The nanobody covered a surface where exposed loops border a strand-lined pocket in its target, a cupin domain-containing protein from a Deltaproteobacteria bacterium. All structures and effects on binding described here were computed, not measured in a laboratory.

Target: MVKYLVEQEVKGDVFPEPFARTIKHLASPQTLGTQKIWLGIDEIQPHNSSNGHAHGGQEEVFFFLSGQGQVKLNEEEIEVGPGYCVFCPMGSFHQVINPGETILRFVAVVSPPFTPEGFGSSHGKTRKG

Starting nanobody: DVQLVESGGGLVQAGGSLGLSCAASGTISDENVMGWYRQAPGKQREMVATSTSDGKTYYADSAKGRFTISRDNAKNTVYLQMNSLKPEDTAVYYCNYAELVNPYFPINYWGQGTQVTVSS

Predicted starting complex, target first:
């Protein structure tokens, strides 16, 4: 049986200011049952960013759909917009920054997926406890 | 798990001041954000002020110049000093604690809310 989601029907999980963004989990162990790939939509609100961090266990790729922003990767920074594809190797520090007045919207791919241990009720579509 | 205890709400006349306090207990991460959101009747919950664990502060435009957020990391407590209050500030104020370690699964805890009522 074909497993699928329609992105427009996914509400997403929200981070607080100053990291206000909506993460829509599309392909993941908790949604479509993938084992090694996470894919979703990240929508960063105006004048917000992802929290900058480094982690050693995952590769991440960002593919930008709309808006204009910046990606910090270790000690480098590039401007990004529609059509940019950015690879964040395992162990890299990375942060996506939206300095503009419109939503910065991109596909994120992560492998292996992050575990949802400790996630709250905001992600409860896949977790009924 | 994290528990939040809010205090300091109440009734005040326009132009007055109130202080809110929110203490977090339990397993506190090194990377977190604490702050206040508010919700007036018939409106969506909105950000008022937040403070990161490394000491940076952020304010909604409606709060700038009138409200001051501060935190005491030793007590895991965040404070909101609200001055020059207006009737438009009337709302339930909710304390928020968010962990930022997992970049794709936000973990948010919310207080039960405290009523702030500003009479004209």
């Amino acid at each position: 049986m074909v497993k699928y989601l329609v992105e427009q029907e996914v509400k997403g999980d929200v981070f607080p200011e100053p990291f206000a963004r909506t993460i829509k989990h599309l392909a993941s162990p908790q949604t479509l049952g993938t084992q090694k790939i996470w894919l979703g939509i990240d929508e960063i609100q105006p004048h917000n960013s992802s929290n900058g961090h480094a982690h050693g266990g995952q590769e991440e790729v960002f593919f930008f759909l709309s808006g204009q922003g910046q990606v910090k990767l270790n000690e480098e920074e590039i401007e990004v917009g529609p059509g940019y594809c950015v690879f964040c190797p395992m162990g890299s520090f990375h942060q996506v920054i939206n300095p503009g007045e419109t939503i910065l919207r991109f596909v994120a791919v992560v492998s292996p997926p992050f575990t949802p241990e400790g996630f709250g009720s905001s992600h409860g579509k896949t977790r009924k406890g | 798990d994290v528990q939040l205890v809010e205090s300091g709400g109440g009734l005040v006349q326009a132009g007055g001041s109130l202080g809110l306090s929110c203490a977090a207990s339990g397993t506190i991460s090194d990377e977190n954000v604490m702050g206040w959101y508010r919700q007036a009747p018939g409106k969506q919950r909105e950000m008022v002020a937040t403070s990161t664990s490394d000491g940076k502060t952020y304010y909604a435009d409606s709060a700038k110049g009138r409200f001051t957020i501060s935190r005491d990391n030793a007590k895991n407590t965040v404070y909101l000093q609200m001055n020059s209050l207006k009737p438009e500030d009337t709302a339930v104020y909710y304390c928020n604690y968010a962990e930022l370690v997992n970049p794709y699964f936000p973990i948010n805890y919310w207080g039960q809310g405290t009523q702030v009522t500003v009479s004209s």

Residues were numbered sequentially along each chain, not by an antibody scheme. Each design was made from, and compared with, the best sequence so far, termed the parent sequence.

The first design had serine in place of Tyr58 in CDR2 and isoleucine in place of Phe105 in CDR3. Tyr58 had rested on target Pro18, and Phe105 on target His25, Phe114, Thr115 and Pro116. The pair was predicted to be beneficial and was carried forward. The nanobody shifted, with Ser58 against target Glu17 and Ile105 still against His25 and Pro116. Smaller side chains may have eased the fit, but hydrogen bonds were lost elsewhere, and the contacts did not explain the gain.

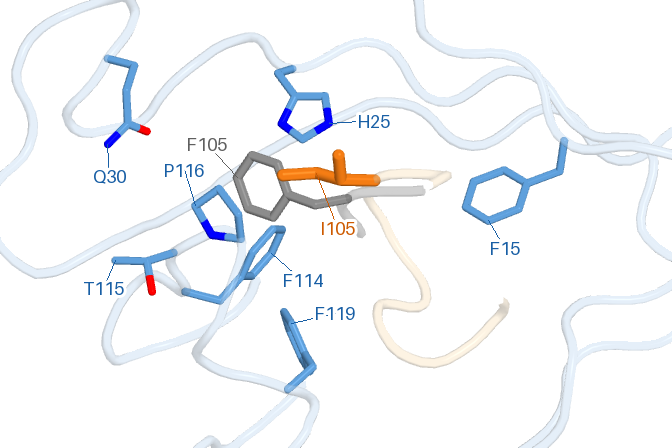
Isoleucine in place of Phe105 near target His25, Phe114 and Pro116, with the old side chain gray, the new one orange and target residues blue. The close-ups each come from a single predicted structure, whose polar contacts are dashed; some don't hold up in repeat predictions, and the text doesn't count them.

Next came leucine in place of Ala98 and isoleucine in place of Leu100, both in CDR3. Ala98 had touched target Pro16, while Leu100 lay against target Phe15 and Phe19. Predicted affinity decreased sharply, and no reliable binding mode emerged. Extra bulk at 98 or branching near the backbone at 100 may have crowded this nonpolar patch.

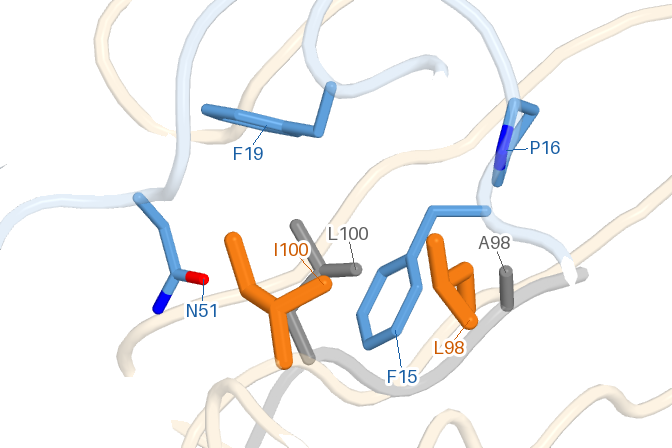
Leucine in place of Ala98 and isoleucine in place of Leu100, with target Phe15, Pro16 and Phe19.

Serine was then tried in place of Tyr104. This CDR3 residue had filled the target pocket formed by Ile23, Trp38, Ala108, Val110 and Phe114, hydrogen bonding to Glu60 and, through its backbone, to His25. The substitution was predicted to be strongly deleterious. The complex could not be modelled with confidence, probably because serine could neither fill the pocket nor reach Glu60.

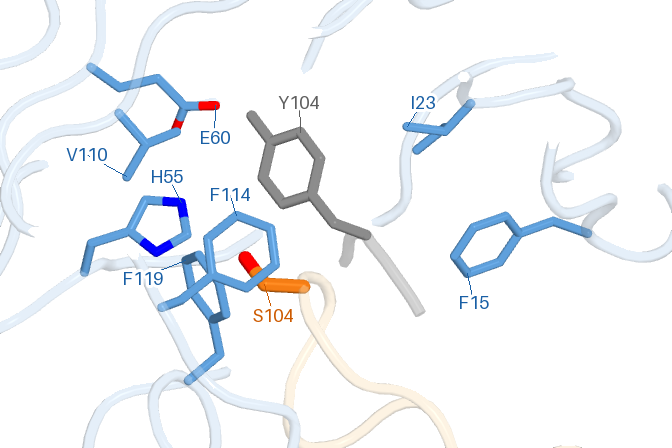
Serine in place of Tyr104, overlaid on the parent pose, with target Ile23, Glu60, Val110 and Phe114.

Another design combined aspartate in place of Glu31 in CDR1 with leucine in place of Pro106 in CDR3. Glu31 had only grazed the target, whereas Pro106 met target Asp13 and Phe15. This design scored above the parent sequence and replaced it. In a shifted pose, Leu106 lay on target Phe15 and Pro16, and binder Asn102 and Ile105 gained target Phe114 and Phe119, respectively. Asp31 remained peripheral, so better nonpolar packing by CDR3 was a plausible cause, although neither substitution was tested alone.

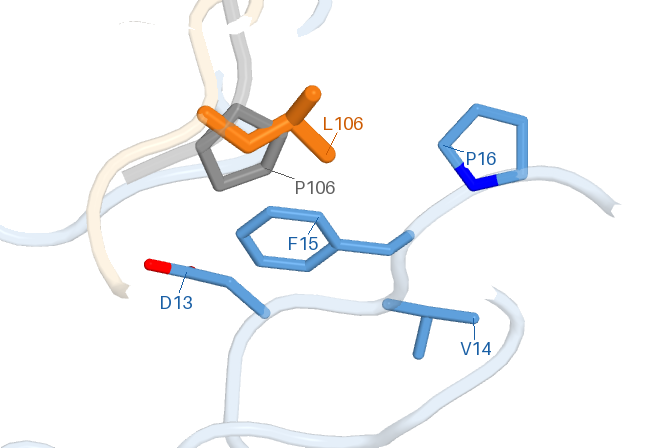
Leucine in place of Pro106, with target Asp13, Phe15 and Pro16.

Leucine was introduced in place of Ser58, which had bordered target Glu17. Predicted binding was greatly reduced, and the nanobody's placement became uncertain. A larger, nonpolar side chain was probably ill suited to the space beside this carboxylate.

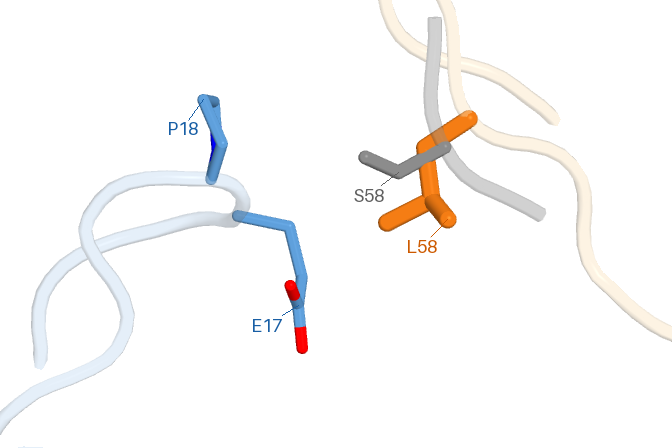
Leucine in place of Ser58, with target Glu17 and Pro18.

The following design carried aspartate in place of Asn102, a CDR3 neighbor of target Phe114, and tyrosine in place of Leu106, which had covered target Phe15 and Pro16. It scored far below the parent sequence. The pose moved, Asp102 added contact with target His55, and Tyr106 gave up Pro16 while hydrogen bonding to the target Val14 backbone. The cost of partly burying a charge, or of accommodating a ring, may have outweighed these new contacts.

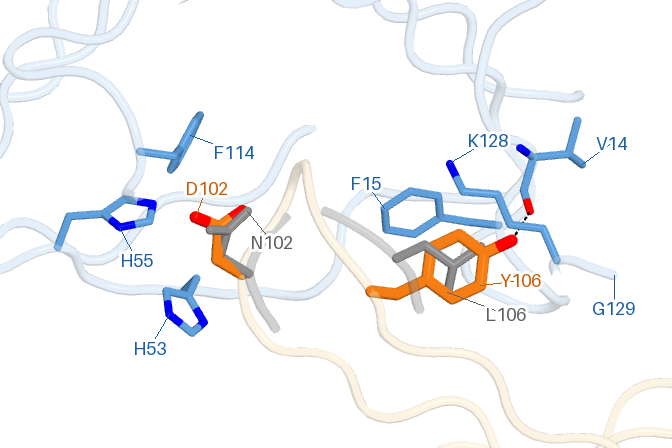
Aspartate in place of Asn102 and tyrosine in place of Leu106, with target Val14, Phe15, His55 and Phe114.

Tryptophan in place of Leu106 was paired with arginine in place of Tyr109 in CDR3. The leucine had sat on target Phe15 and Pro16, and the tyrosine had brushed target His123. Together they were expected to reduce affinity severely. No dependable pose was found, perhaps because the indole was too large, though the added charge could also have contributed.

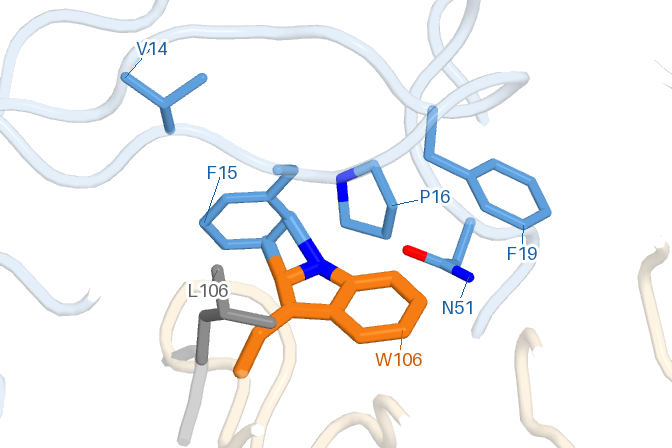
Tryptophan in place of Leu106, with target Val14, Phe15 and Pro16.

A further design had histidine in place of Val33, a CDR1 residue nestled against target Pro16 and Phe19, and tryptophan in place of Tyr109, which lay at the edge near target His123. Predicted affinity decreased markedly. The model gave no clear arrangement of the chains; a larger, more polar residue at 33 was a possible cause, but was not isolated.

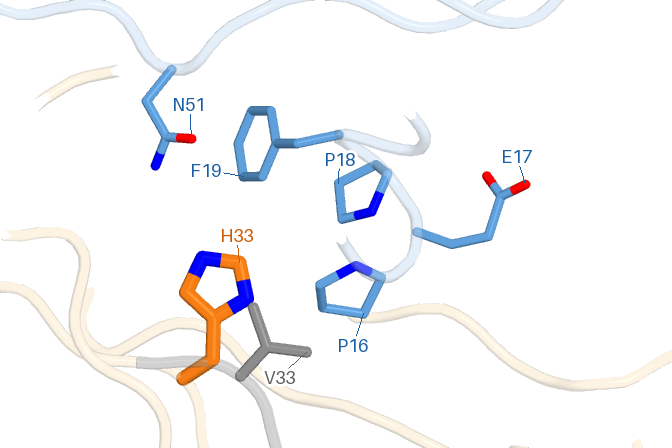
Histidine in place of Val33, with target Pro16 and Phe19.

Two starting residues were then restored: tyrosine in place of Ser58, beside target Glu17, and proline in place of Leu106, on target Phe15 and Pro16. The combination was predicted to be highly deleterious. Tyr58 returned to target Pro18 and Pro106 to target Asp13, Val14 and Phe15. However, the pose shifted, binder Val33 left target Pro16, and binder Asn102 and Ile105 left target Phe114. The result supported Ser58 and Leu106 jointly, perhaps for the seating they allowed.

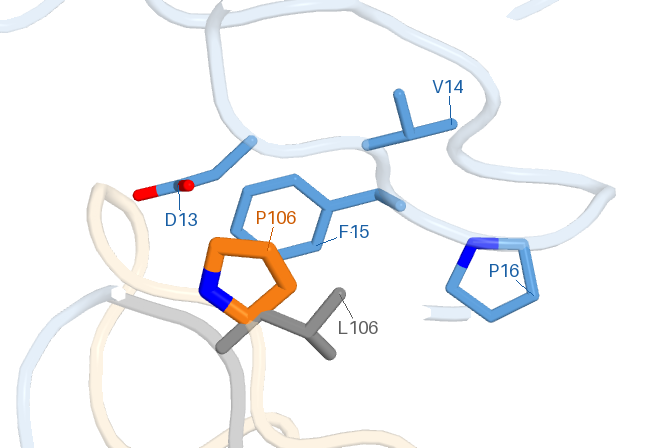
Proline in place of Leu106, with target Asp13, Val14, Phe15 and Pro16.

Lysine in place of Val33 altered only the residue facing target Pro16 and Phe19. This design scored far below the parent sequence and yielded no trustworthy pose. As with histidine, the site appeared to disfavor a larger polar group against these nonpolar rings.

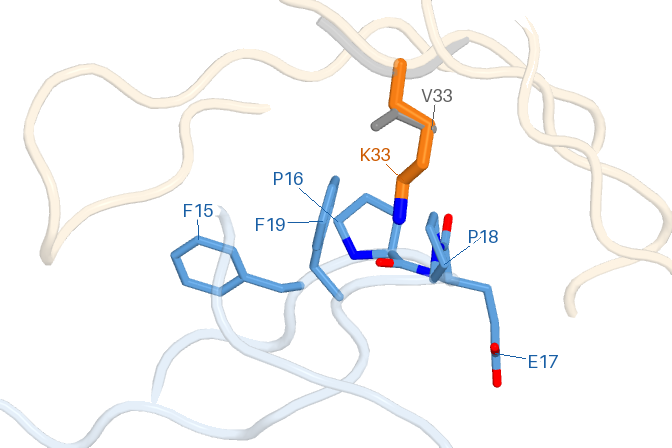
Lysine in place of Val33, overlaid on the parent pose, with target Pro16 and Phe19.

Threonine was next put in place of Pro103 in CDR3, which had touched target His53 and formed a backbone hydrogen bond to target Arg21. Predicted binding was improved, and this became the parent sequence. Thr103 lost His53 but kept the Arg21 bond. Binder Asn102 gained a backbone hydrogen bond to target Asn51, and binder Tyr104 reached target Asp42, suggesting that threonine let the loop settle more favorably.

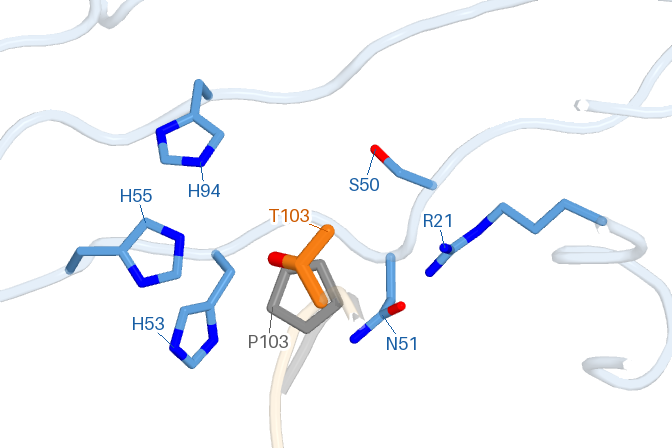
Threonine in place of Pro103, with target Arg21, Asn51 and His53.

Threonine in place of Asn32 in CDR1 accompanied serine in place of Asn108 in CDR3. Asn32 had made no persistent contact, and Asn108 had been hydrogen bonded to target Lys125, backbone to backbone. The pair was predicted to be neutral and was not retained. Thr32 stayed clear of the target, and Ser108 bonded to the target Gly124 backbone instead, so side-chain identity probably mattered little.

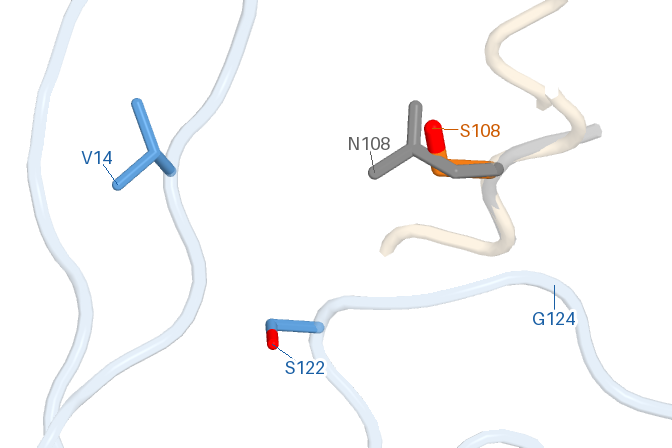
Serine in place of Asn108, with target Val14, Ser122 and Gly124.

With alanine in place of Thr103, whose backbone had bonded to target Arg21, predicted binding was essentially unchanged, and threonine was kept. The bond persisted, although binder Tyr104 lost target Asp42. Neither that contact nor the threonine hydroxyl seemed essential.

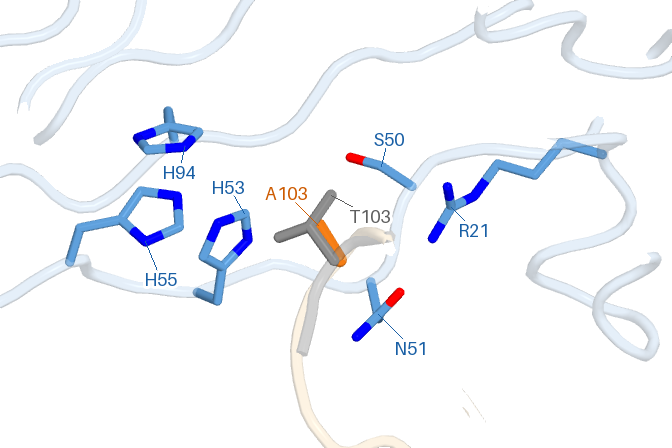
Alanine in place of Thr103, with target Arg21, Asn51 and His53.

Lysines were then introduced in place of Leu100, which had contacted target Phe15, Phe19 and Asn51, and Leu106, which also lay on Phe15. They were expected to reduce affinity drastically. No convincing complex was obtained, probably because charged groups were poor partners for the phenylalanines.

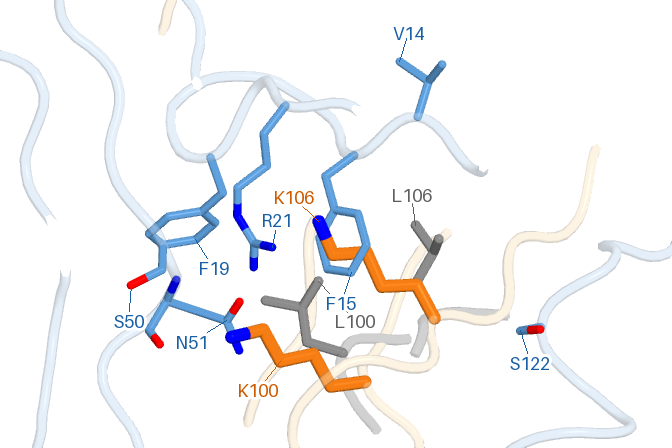
Lysines in place of Leu100 and Leu106, overlaid on the parent pose, with target Phe15, Phe19 and Asn51.

Serine in place of Thr103 again varied the residue bonded to target Arg21. Predicted affinity decreased. Ser103 kept that bond and added another to the target Asn51 backbone, while binder Tyr104 lost target Asp42. Because alanine had lost the same contact without penalty, the contacts did not account for the decline.

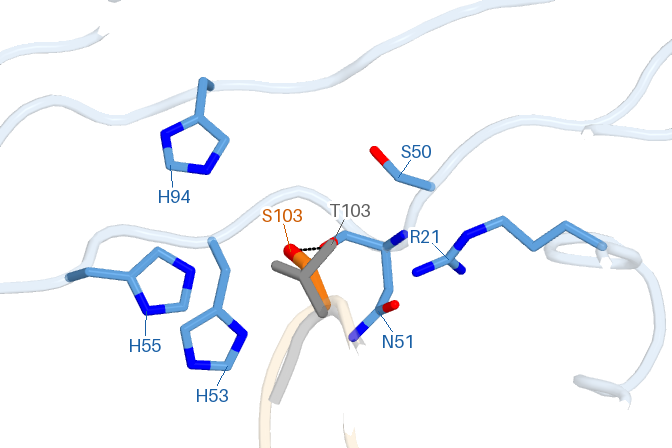
Serine in place of Thr103, with target Arg21, Ser50 and Asn51.

Valine in place of Leu100 was combined with phenylalanine in place of Leu106. Both leucines had rested on target Phe15, with Leu100 also meeting target Phe19 and Asn51. Predicted binding was much reduced. Phe106 contacted target Phe15 and Pro16, but Val100 lost the phenylalanines, and binder Asn102 no longer bonded to Asn51. Valine was probably too short, although an effect of Phe106 could not be excluded.

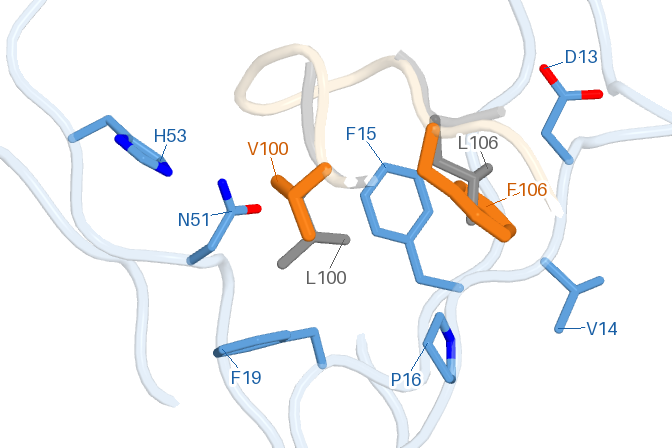
Valine in place of Leu100 and phenylalanine in place of Leu106, with target Phe15, Pro16, Phe19 and Asn51.

Glycine was tried in place of Asp54, a CDR2 residue with no lasting target contact. The substitution was predicted to be neutral and was not adopted. Gly54 likewise stayed off the target, consistent with a position outside the interface.

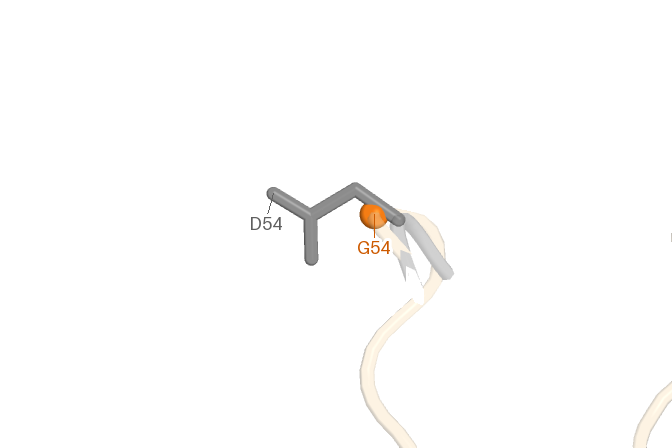
Glycine in place of Asp54, with no target residue near enough to be drawn.

The best design overall carried Asp31, Ser58, Thr103, Ile105 and Leu106. It scored far above the starting nanobody, and its interface was modelled with confidence.

Final nanobody: DVQLVESGGGLVQAGGSLGLSCAASGTISDDNVMGWYRQAPGKQREMVATSTSDGKTSYADSAKGRFTISRDNAKNTVYLQMNSLKPEDTAVYYCNYAELVNTYILINYWGQGTQVTVSS

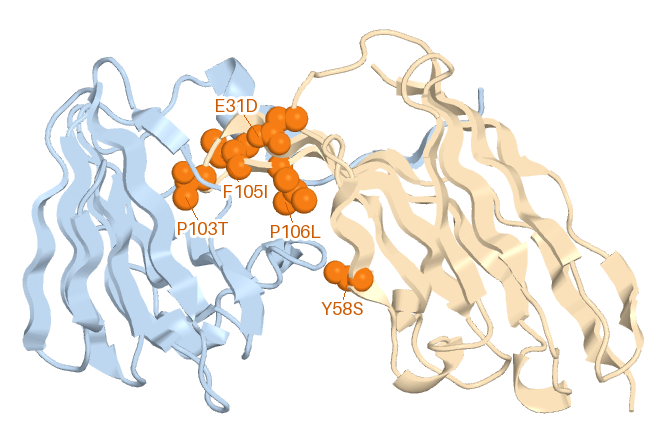
The final complex, with the target pale blue, the nanobody pale orange and the side chains that differ from the start as orange spheres.

For this target, the predictions favored an interface led by CDR3, with binder Tyr104 filling the pocket and hydrogen bonding to target Glu60. They also favored moderately sized aliphatic side chains on the target's Phe15, Pro16 and Phe19 patch, supplied by Val33, Ala98, Leu100 and Leu106, with Ile105 against target Phe114. Evidence for most of these came from paired substitutions. Binder position 58 suited a small polar residue, and position 103 suited threonine or alanine, with its backbone bonded to target Arg21. Positions 32, 54 and 108 tolerated the changes tried. The predictions argued against serine at 103 or 104, leucine at 58 and charge against the nonpolar patch, and, less directly, against aromatic rings at 106 or valine and isoleucine at 100.